# Designing a nanobody against a Prosthecochloris FeoC domain protein

A surface that mixes oily and charged groups poses a chemical problem: a binder must cover the hydrophobic atoms without stranding the polar ones away from water. The target here, a transcriptional regulator HTH-type FeoC domain-containing protein from Prosthecochloris, offers such a surface where its amino terminus lies beside short helices and a loop.

Target sequence: MSLVDLKDYLQKRKRVSIGDLSIHFRTSSTALEPMLEHWVRKGSVQKVAHEGCCQGTHVGCSCGGNHQEWYEWTGG

Starting nanobody (VHH) sequence: QVKLQESGGGLVQPGESLTLSCAVSVRISSIDLLGWYRQAPGKQREMVASIASSGLEFYLDSVKGRFTVSRDNTKNTVKLQMNSLKPEDTAIYYCNARIEVRGRKLAYWGQGTQVTVSS

Co-folded model of the target and the binder:
């Protein structure tokens, strides 16, 4: 696949966790991270560490302890 | 430690082909991502092509259809076939390996091999 295929998926989803990306592309987070770093460097994608984990969830959601990396479409 | 040794770089004319090869000191089946980066003078290093342990291949858009990444688990090598080379492909090409070991994410780099495309 091209890097554009990853970008297009992020553009469609707007915000997606590394876990969701790993499932969708059937590949490890270790393999996906350099591709995501490419788009972060280009300014099309932003790494968001914890914001989506706590929003709209129980107070016991530990964004500081068990957060997943999230990626947000910022290109435009 | 994982050691990576690139070979196959050189000087070619536009439209010609080169094959880069990277010998890996450990079993490549244990590595999450193997691939190729390049850096031209005055530019940032960029991922060119990579292959995950899942078999999924990733390509920079400008090289898709011209470059092909592959691995040979028997010879413990990753290769980059570069066809229809253009002057903008001129760069130092680096082999890269990424692996997770006991929860730690590690990256290893080769020394690089020069590819020069000029008329």
């Amino acid at each position: 696949m091209s890097l554009v295929d990853l970008k297009d998926y992020l553009q469609k989803r707007k915000r997606v966790s590394i876990g969701d990306l790993s499932i969708h592309f059937r590949t490890s987070s270790t393999a996906l991270e350099p591709m995501l770093e490419h788009w972060v460097r280009k300014g099309s994608v932003q790494k968001v560490a914890h914001e989506g984990c706590c929003q709209g969830t129980h107070v016991g959601c530990s964004c500081g302890g068990n957060h997943q990396e999230w990626y947000e479409w910022t290109g435009g | 430690q994982v050691k990576l040794q690139e070979s196959g770089g050189g000087l070619v004319q536009p439209g010609e082909s080169l094959t880069l090869s990277c010998a890996v000191s450990v079993r490549i089946s244990s590595i999450d991502l193997l691939g190729w980066y390049r850096q031209a003078p005055g530019k940032q290093r960029e991922m060119v092509a990579s292959i995950a342990s899942s078999g999924l291949e990733f390509y920079l858009d400008s090289v898709k259809g011209r470059f092909t990444v592959s691995r040979d688990n028997t010879k413990n090598t990753v290769k980059l076939q570069m066809n229809s080379l253009k002057p903008e492909d001129t760069a130092i090409y680096y082999c890269n390996a990424r692996i997770e070991v006991r929860g730690r994410k590690l990256a290893y780099w080769g020394q690089g091999t020069q590819v020069t495309v000029s008329s």

All structures and binding effects here are computed rather than measured, and may be mistaken. Residues are numbered sequentially along each chain, without an antibody numbering scheme. Every substitution is made in the binder, whose three variable loops are CDR1, CDR2 and CDR3. Each trial is compared with the parent, meaning the best design so far.

Trial 1. Q: Is the variant with Ser50Asn and Phe58Glu a poorer binder than the parent? A: Yes, it is predicted to be far poorer. Both positions are in CDR2. Phe58 rests against target Met1, Leu32 and Met35, while Ser50 only grazes Met35. The variant has no reliable placement on the target. Burying a carboxylate in this oily patch is probably costly, but the effects of the two substitutions cannot be separated.

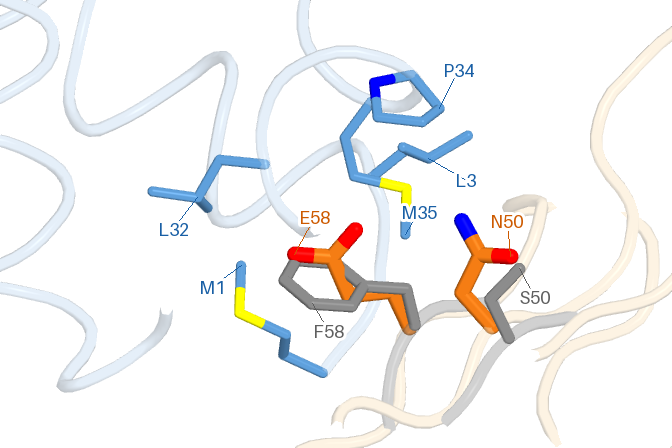
Phe58Glu and Ser50Asn are laid onto the parent's pose near target Met1, Leu32 and Met35, with old side chains gray, new ones orange and target residues blue. In every panel, a dashed line is a polar contact in that particular model; the description keeps to bonds found in a majority of the models.

Trial 2. Q: After Tyr59Val, does the nanobody bind more or less avidly? A: Much less avidly, the prediction suggests. Tyr59 in CDR2 forms backbone-to-backbone hydrogen bonds with target Met1 and Leu3. Valine has the same backbone groups, yet no convincing complex emerges. The contacts alone do not explain this; perhaps the ring helps hold the segment in shape.

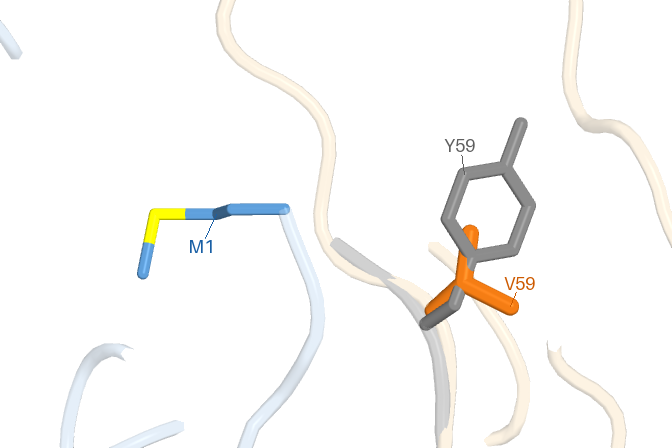
Tyr59Val is overlaid on the parent's pose beside target Met1.

Trial 3. Q: Does Ser54Trp undermine what the parent already does well? A: Yes, it weakens predicted binding. Ser54 in CDR2 sits against target Thr27 and hydrogen-bonds to it. Tryptophan gives up both contacts and merely brushes target Arg26, suggesting that its bulky ring fits this loop poorly. A new hydrogen bond from binder Lys105 to target Ser29 does not make up the difference.

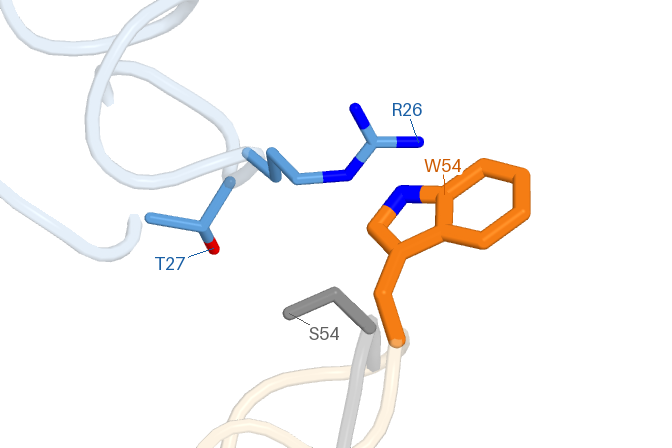
Ser54Trp is shown with target Arg26 and Thr27.

Trial 4. Q: Would the Phe58Thr variant outcompete the parent for the target? A: No, it is expected to lose by a wide margin. With Phe58 changed alone, the binder again lacks a dependable pose. Threonine is short and partly polar, and probably cannot span target Met1, Leu32 and Met35 as the ring does.

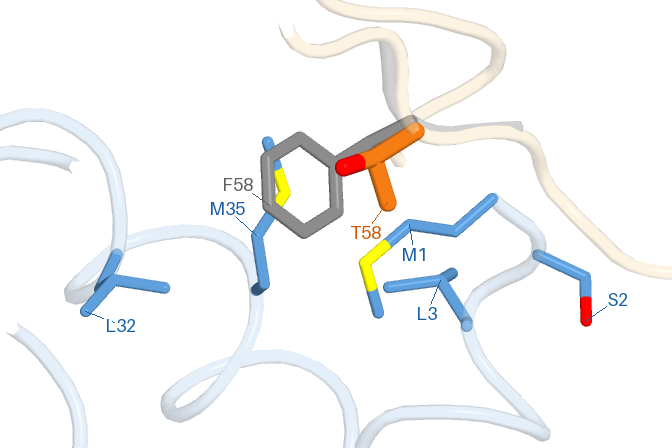
Phe58Thr is laid onto the parent's pose among target Met1, Leu3, Leu32 and Met35.

Trial 5. Q: Is the Phe58Ser variant a poorer binder than the parent? A: Yes, far poorer by prediction. Serine offers even less nonpolar surface than threonine, and the binding geometry is again uncertain. Since neither is charged, losing the ring's hydrophobic cover appears to be damaging in itself.

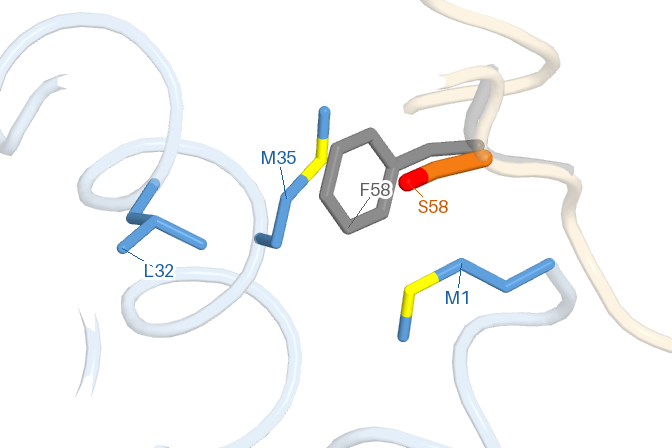
Phe58Ser is superimposed on the parent's pose near target Met1, Leu32 and Met35.

Trial 6. Q: After Ala52Phe, does the nanobody bind more or less avidly? A: Far less avidly, as modelled. Ala52 in CDR2 lies just within reach of target Thr27 and Ala31, and the variant cannot be placed with confidence. A light contact need not mean spare room: a gap that takes a methyl group may be too narrow for a ring.

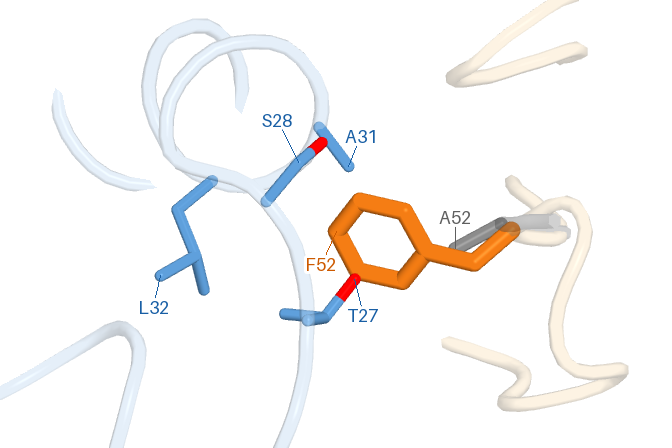
Ala52Phe is laid onto the parent's pose beside target Thr27, Ser28, Ala31 and Leu32.

Trial 7. Q: Does Asp32Tyr undermine the parent's hold on the target? A: Yes, the computed hold is weaker. Asp32 in CDR1 lies against target Thr30, and tyrosine reaches both Thr30 and Ala31. However, binder Leu33 loses its packing with target Ala31, as does binder Lys105 with target Glu33. The larger residue seems to gain its contact at the expense of others.

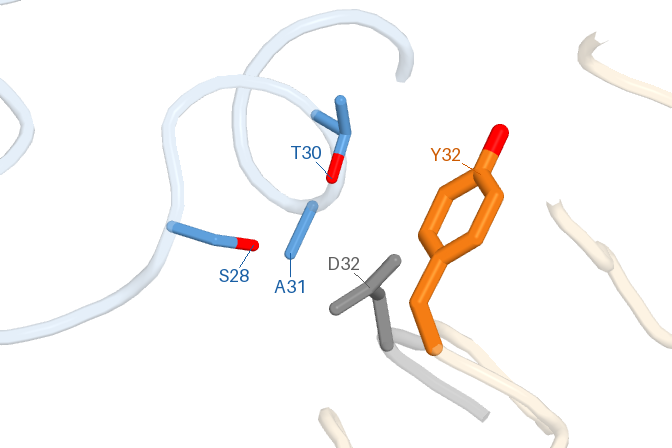
Asp32Tyr appears with target Ser28, Thr30 and Ala31.

Trial 8. Q: Would the Tyr59Gln variant outcompete the parent? A: No, it is predicted to lose heavily. The parent's backbone pairing with target Met1 and Leu3 gives way to an ill-defined complex. Flexible, polar glutamine fares much like branched, oily valine, which suggests that the tyrosine side chain supports the pairing indirectly.

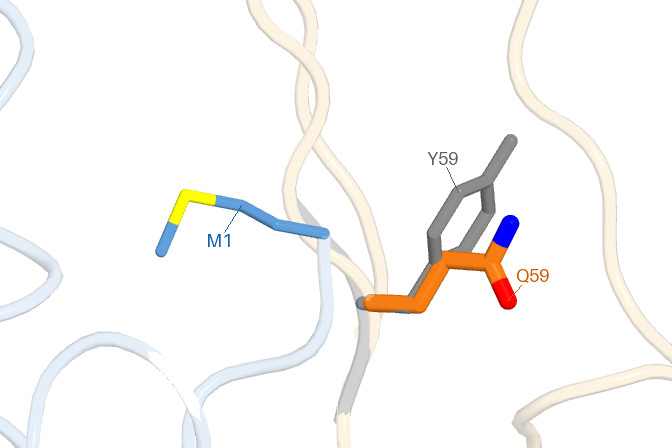
Tyr59Gln is overlaid on the parent's pose next to target Met1.

Trial 9. Q: Is the Ser54Asp variant a poorer binder than the parent? A: Yes, its predicted binding is poorer. Aspartate loses serine's hydrogen bond and packing with target Thr27, and only skims Arg26 and Thr27. Its short side chain may hold the carboxylate at an awkward angle. Binder framework Arg45 gains a backbone hydrogen bond to target Arg41, without rescuing the design.

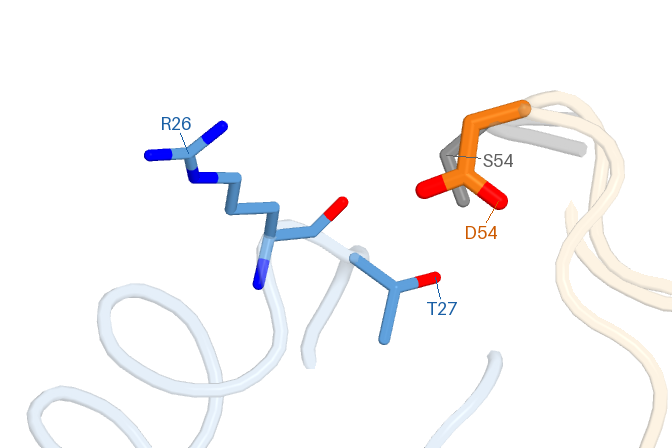
Ser54Asp is drawn beside target Arg26 and Thr27.

Trial 10. Q: After Leu33Ile, does the nanobody bind more or less avidly? A: Less avidly, according to the prediction. Leu33 in CDR1 nestles against Ala31, Pro34 and Met35 on a target helix, whereas the variant's placement is doubtful. Isoleucine is the same size and similarly oily but branches nearer the backbone, so shape probably matters here.

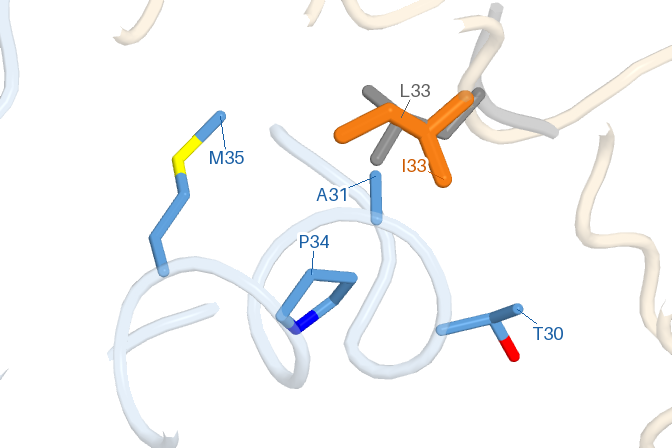
Leu33Ile is shown with target Thr30, Ala31, Pro34 and Met35.

Trial 11. Q: Does Lys105Leu undermine what the parent does well? A: Yes, predicted binding suffers severely. Lys105 in CDR3 lies along target Glu33 and forms a salt bridge with it. Leucine supplies hydrocarbon but no charge, and yields no trustworthy pose. The missing charge pair is the likely cause.

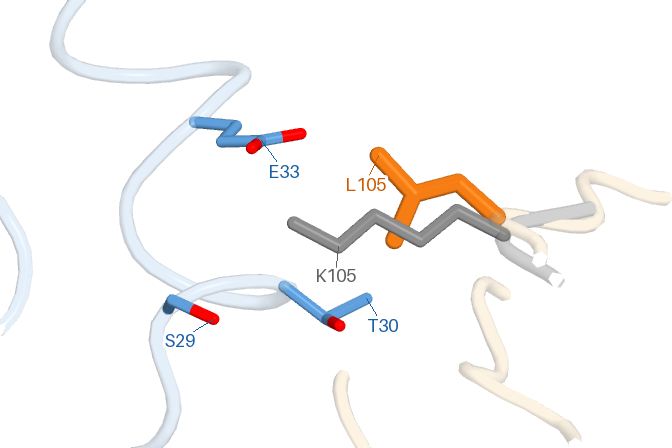
Lys105Leu appears near target Ser29, Thr30 and Glu33.

Trial 12. Q: Would the Ser54Glu variant outcompete the parent? A: Yes, it is predicted to do so. Glutamate keeps the hydrogen bond and packing with target Thr27, plausibly because it reaches one carbon farther than aspartate. Binder Lys105 also gains a hydrogen bond to target Ser29, but the unsuccessful Trp54 variant has that bond too, so the contacts only partly explain the gain. Ser54Glu is carried forward into the new parent.

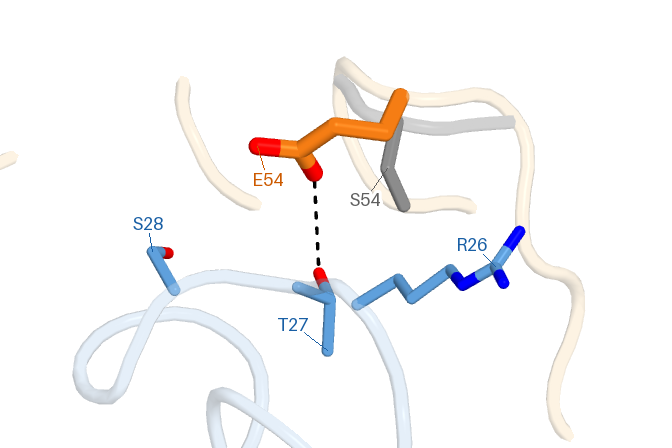
Ser54Glu is shown with target Arg26, Thr27 and Ser28.

Trial 13. Q: Is the Lys105Arg variant a poorer binder than the parent? A: No, it is predicted to be a better one. Arginine drops the hydrogen bond to target Ser29 but retains the packing with Thr30 and Glu33, and it forms salt bridges with both Glu33 and Glu69. Its broad guanidinium group seems well suited to reaching the second carboxylate. Binder Glu100 also comes to rest against target Thr30. Lys105Arg joins Ser54Glu in the parent.

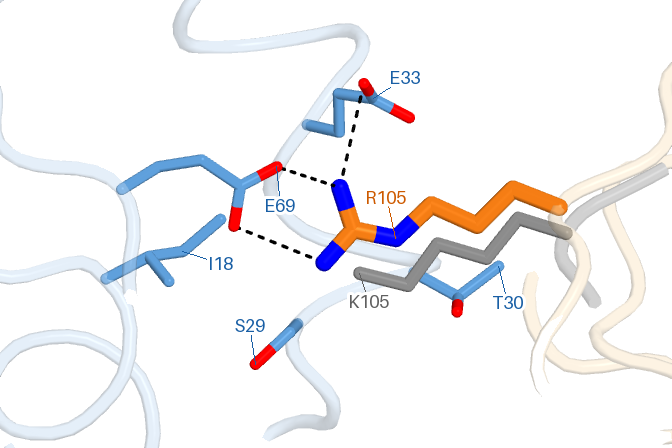
Lys105Arg is drawn among target Ser29, Thr30, Glu33 and Glu69.

Trial 14. Q: After Leu33Tyr and Tyr59Arg, does the nanobody bind more or less avidly? A: Much less avidly, as computed. Of leucine's three target partners, Tyr33 keeps only Pro34, and Arg59 makes no lasting contact in place of the backbone pairing. Binder Asp32 and Glu57 lose their hydrogen bonds to target Ser28 and Met1, respectively, and binder Phe58 parts from target Leu32. A new salt bridge between binder Arg98 and target Glu33 does not offset this. Either substitution, or both, could be responsible.

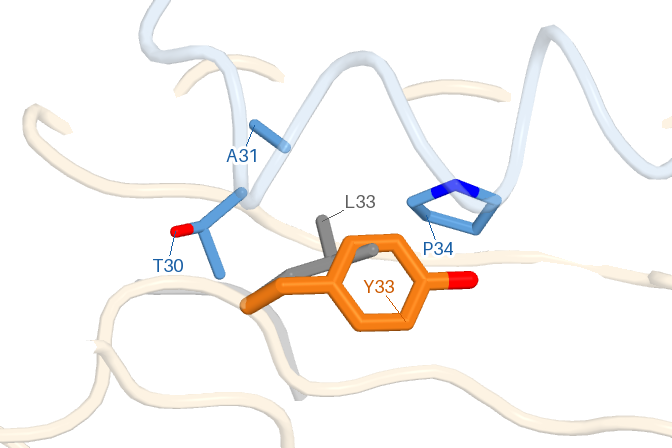
Leu33Tyr is shown near target Thr30, Ala31 and Pro34, with the parent laid onto the variant's pose.

Trial 15. Q: Does Phe58Leu undermine the parent's hold on the target? A: Yes, the modelled hold is far weaker. Leucine preserves hydrophobic character, yet the binder finds no settled position. The patch formed by target Met1, Leu32 and Met35 appears to favor the breadth and flatness of a ring.

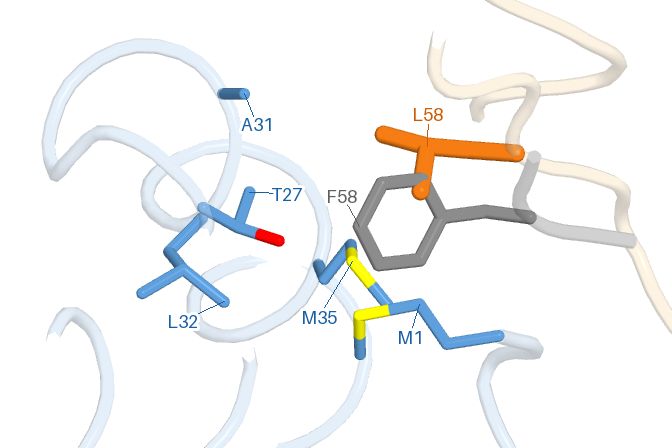
Phe58Leu appears with target Met1, Ala31, Leu32 and Met35.

Trial 16. Q: Would the variant with Leu33Phe and Ser50Asn outcompete the parent? A: No, it is expected to fall far behind. In the parent, Leu33 lies against target Ala31, Pro34 and Met35, with Ser50 at the fringe of Met35. The variant has no credible pose. Both replacements are larger and may crowd the helix, but neither is tested alone, so the blame cannot be assigned.

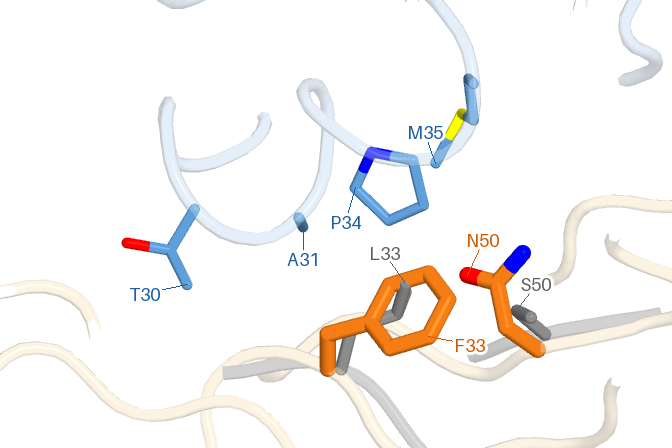
Leu33Phe and Ser50Asn are drawn with target Thr30, Ala31, Pro34 and Met35.

Trial 17. Q: Is the variant with Ile31Phe and Ile99Thr a poorer binder than the parent? A: No, its predicted binding is better. Position 31 in CDR1 has no consistent target contact before or after, and position 99 in CDR3 only grazes target Thr30 in both designs. Elsewhere, binder Leu56 gains packing with target Phe25, while binder Arg105 loses it with target Thr30. These contacts do not explain the gain, which might reflect a change in loop shape from either substitution. Both are carried forward.

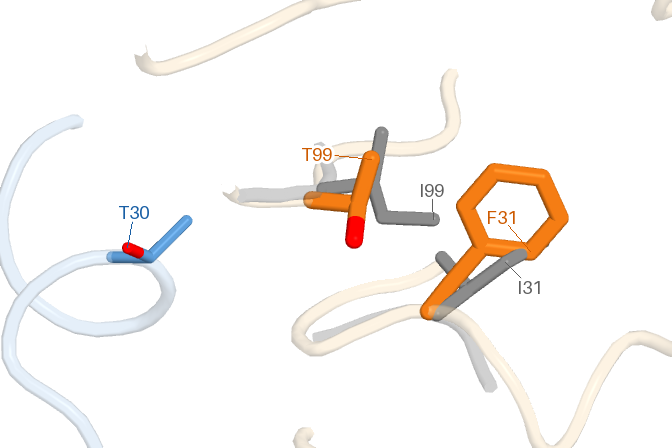
Ile99Thr and Ile31Phe are shown with target Thr30.

Trial 18. Q: After Phe58Tyr, does the nanobody bind more or less avidly? A: Far less avidly, the prediction indicates. Tyrosine adds only a hydroxyl to the ring that covers target Met1, Leu32 and Met35, yet the complex becomes poorly defined. That hydroxyl may lack either room or a hydrogen-bonding partner.

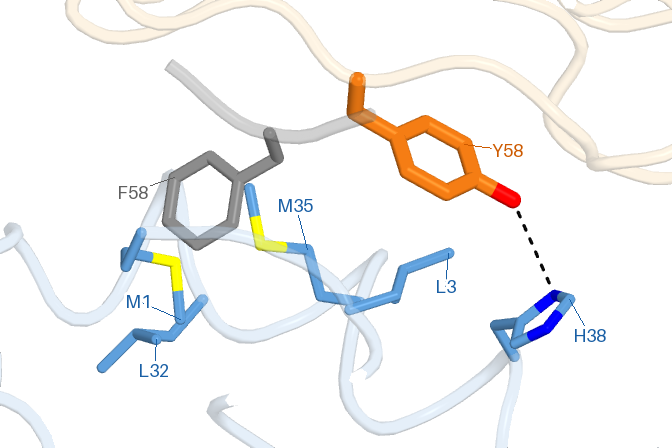
Phe58Tyr appears among target Met1, Leu3, Leu32, Met35 and His38.

Trial 19. Q: Do Asp32Ser and Glu54Arg undermine what the parent does well? A: Yes, they greatly weaken predicted binding. Ser32 still touches target Thr30 but lacks aspartate's hydrogen bond to Ser28. Arg54 gives up glutamate's packing with target Thr27 and its hydrogen bond to the Ser28 backbone, and just brushes target Arg26, whose like charge may repel it. In the framework, Met47 gains contact with target Pro34, while Asp61 loses a hydrogen bond to the backbone of target Val4. Each substitution's share is unknown, and neither is kept.

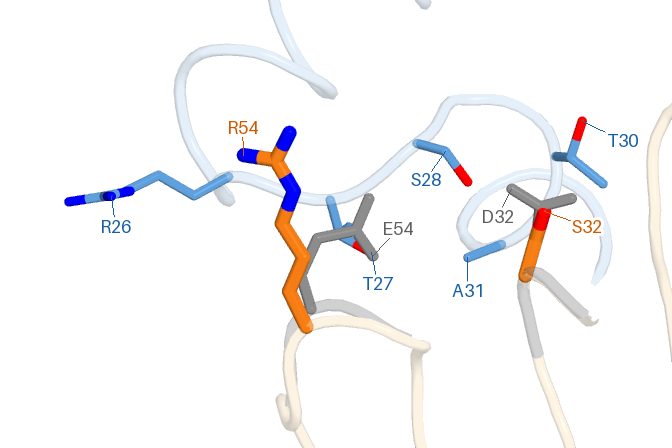
Asp32Ser and Glu54Arg are drawn with target Arg26, Thr27, Ser28 and Thr30.

The best design overall carries Ile31Phe, Ser54Glu, Ile99Thr and Lys105Arg. It is predicted to bind far better than the starting nanobody, and its interface is modelled with confidence.

Final sequence: QVKLQESGGGLVQPGESLTLSCAVSVRISSFDLLGWYRQAPGKQREMVASIASEGLEFYLDSVKGRFTVSRDNTKNTVKLQMNSLKPEDTAIYYCNARTEVRGRRLAYWGQGTQVTVSS

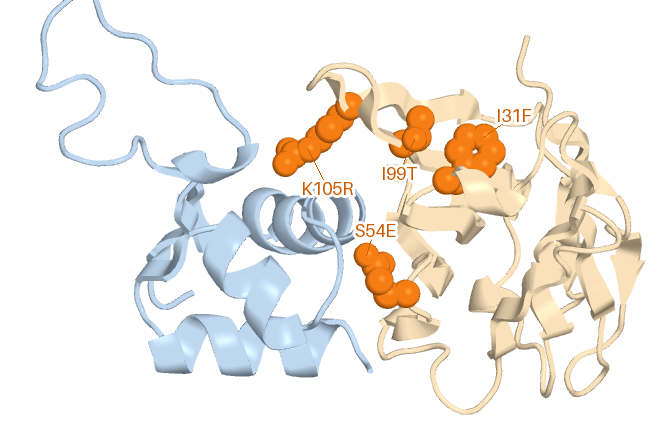
The whole final complex shows the target in pale blue and the binder in pale orange, with side chains that differ from the start as orange spheres.

Against this target, the predictions favor a closely fitted hydrophobic center. Binder position 58 wants phenylalanine over target Met1, Leu32 and Met35, and even leucine or tyrosine is a large step down. Position 33 does best with leucine against target Ala31 and Pro34. Alongside, the backbones of binder Glu57 and Tyr59 pair with the target's amino terminus, and tyrosine is preferred to every replacement tried at 59. Binder Met47, Leu56, Asp61 and Lys64 add further contacts, although no trial tests them.

Around that center, the predictions favor long polar side chains. Glutamate at binder position 54 reaches target Thr27 and Ser28, and does better than serine, aspartate or tryptophan. Position 105 calls for a positive charge, preferably arginine, which in the final model lies against target Glu33 and pairs with Glu69 despite the nearby positive charge of target Lys47. Binder Asp32 is worth keeping beside target Ser28 and Thr30, while Phe31 and Thr99 are supported only as a pair. The changes to avoid are reshaping the hydrophobic center, replacing Tyr59, removing the charge at 105, and putting bulky rings at 32, 52 or 54.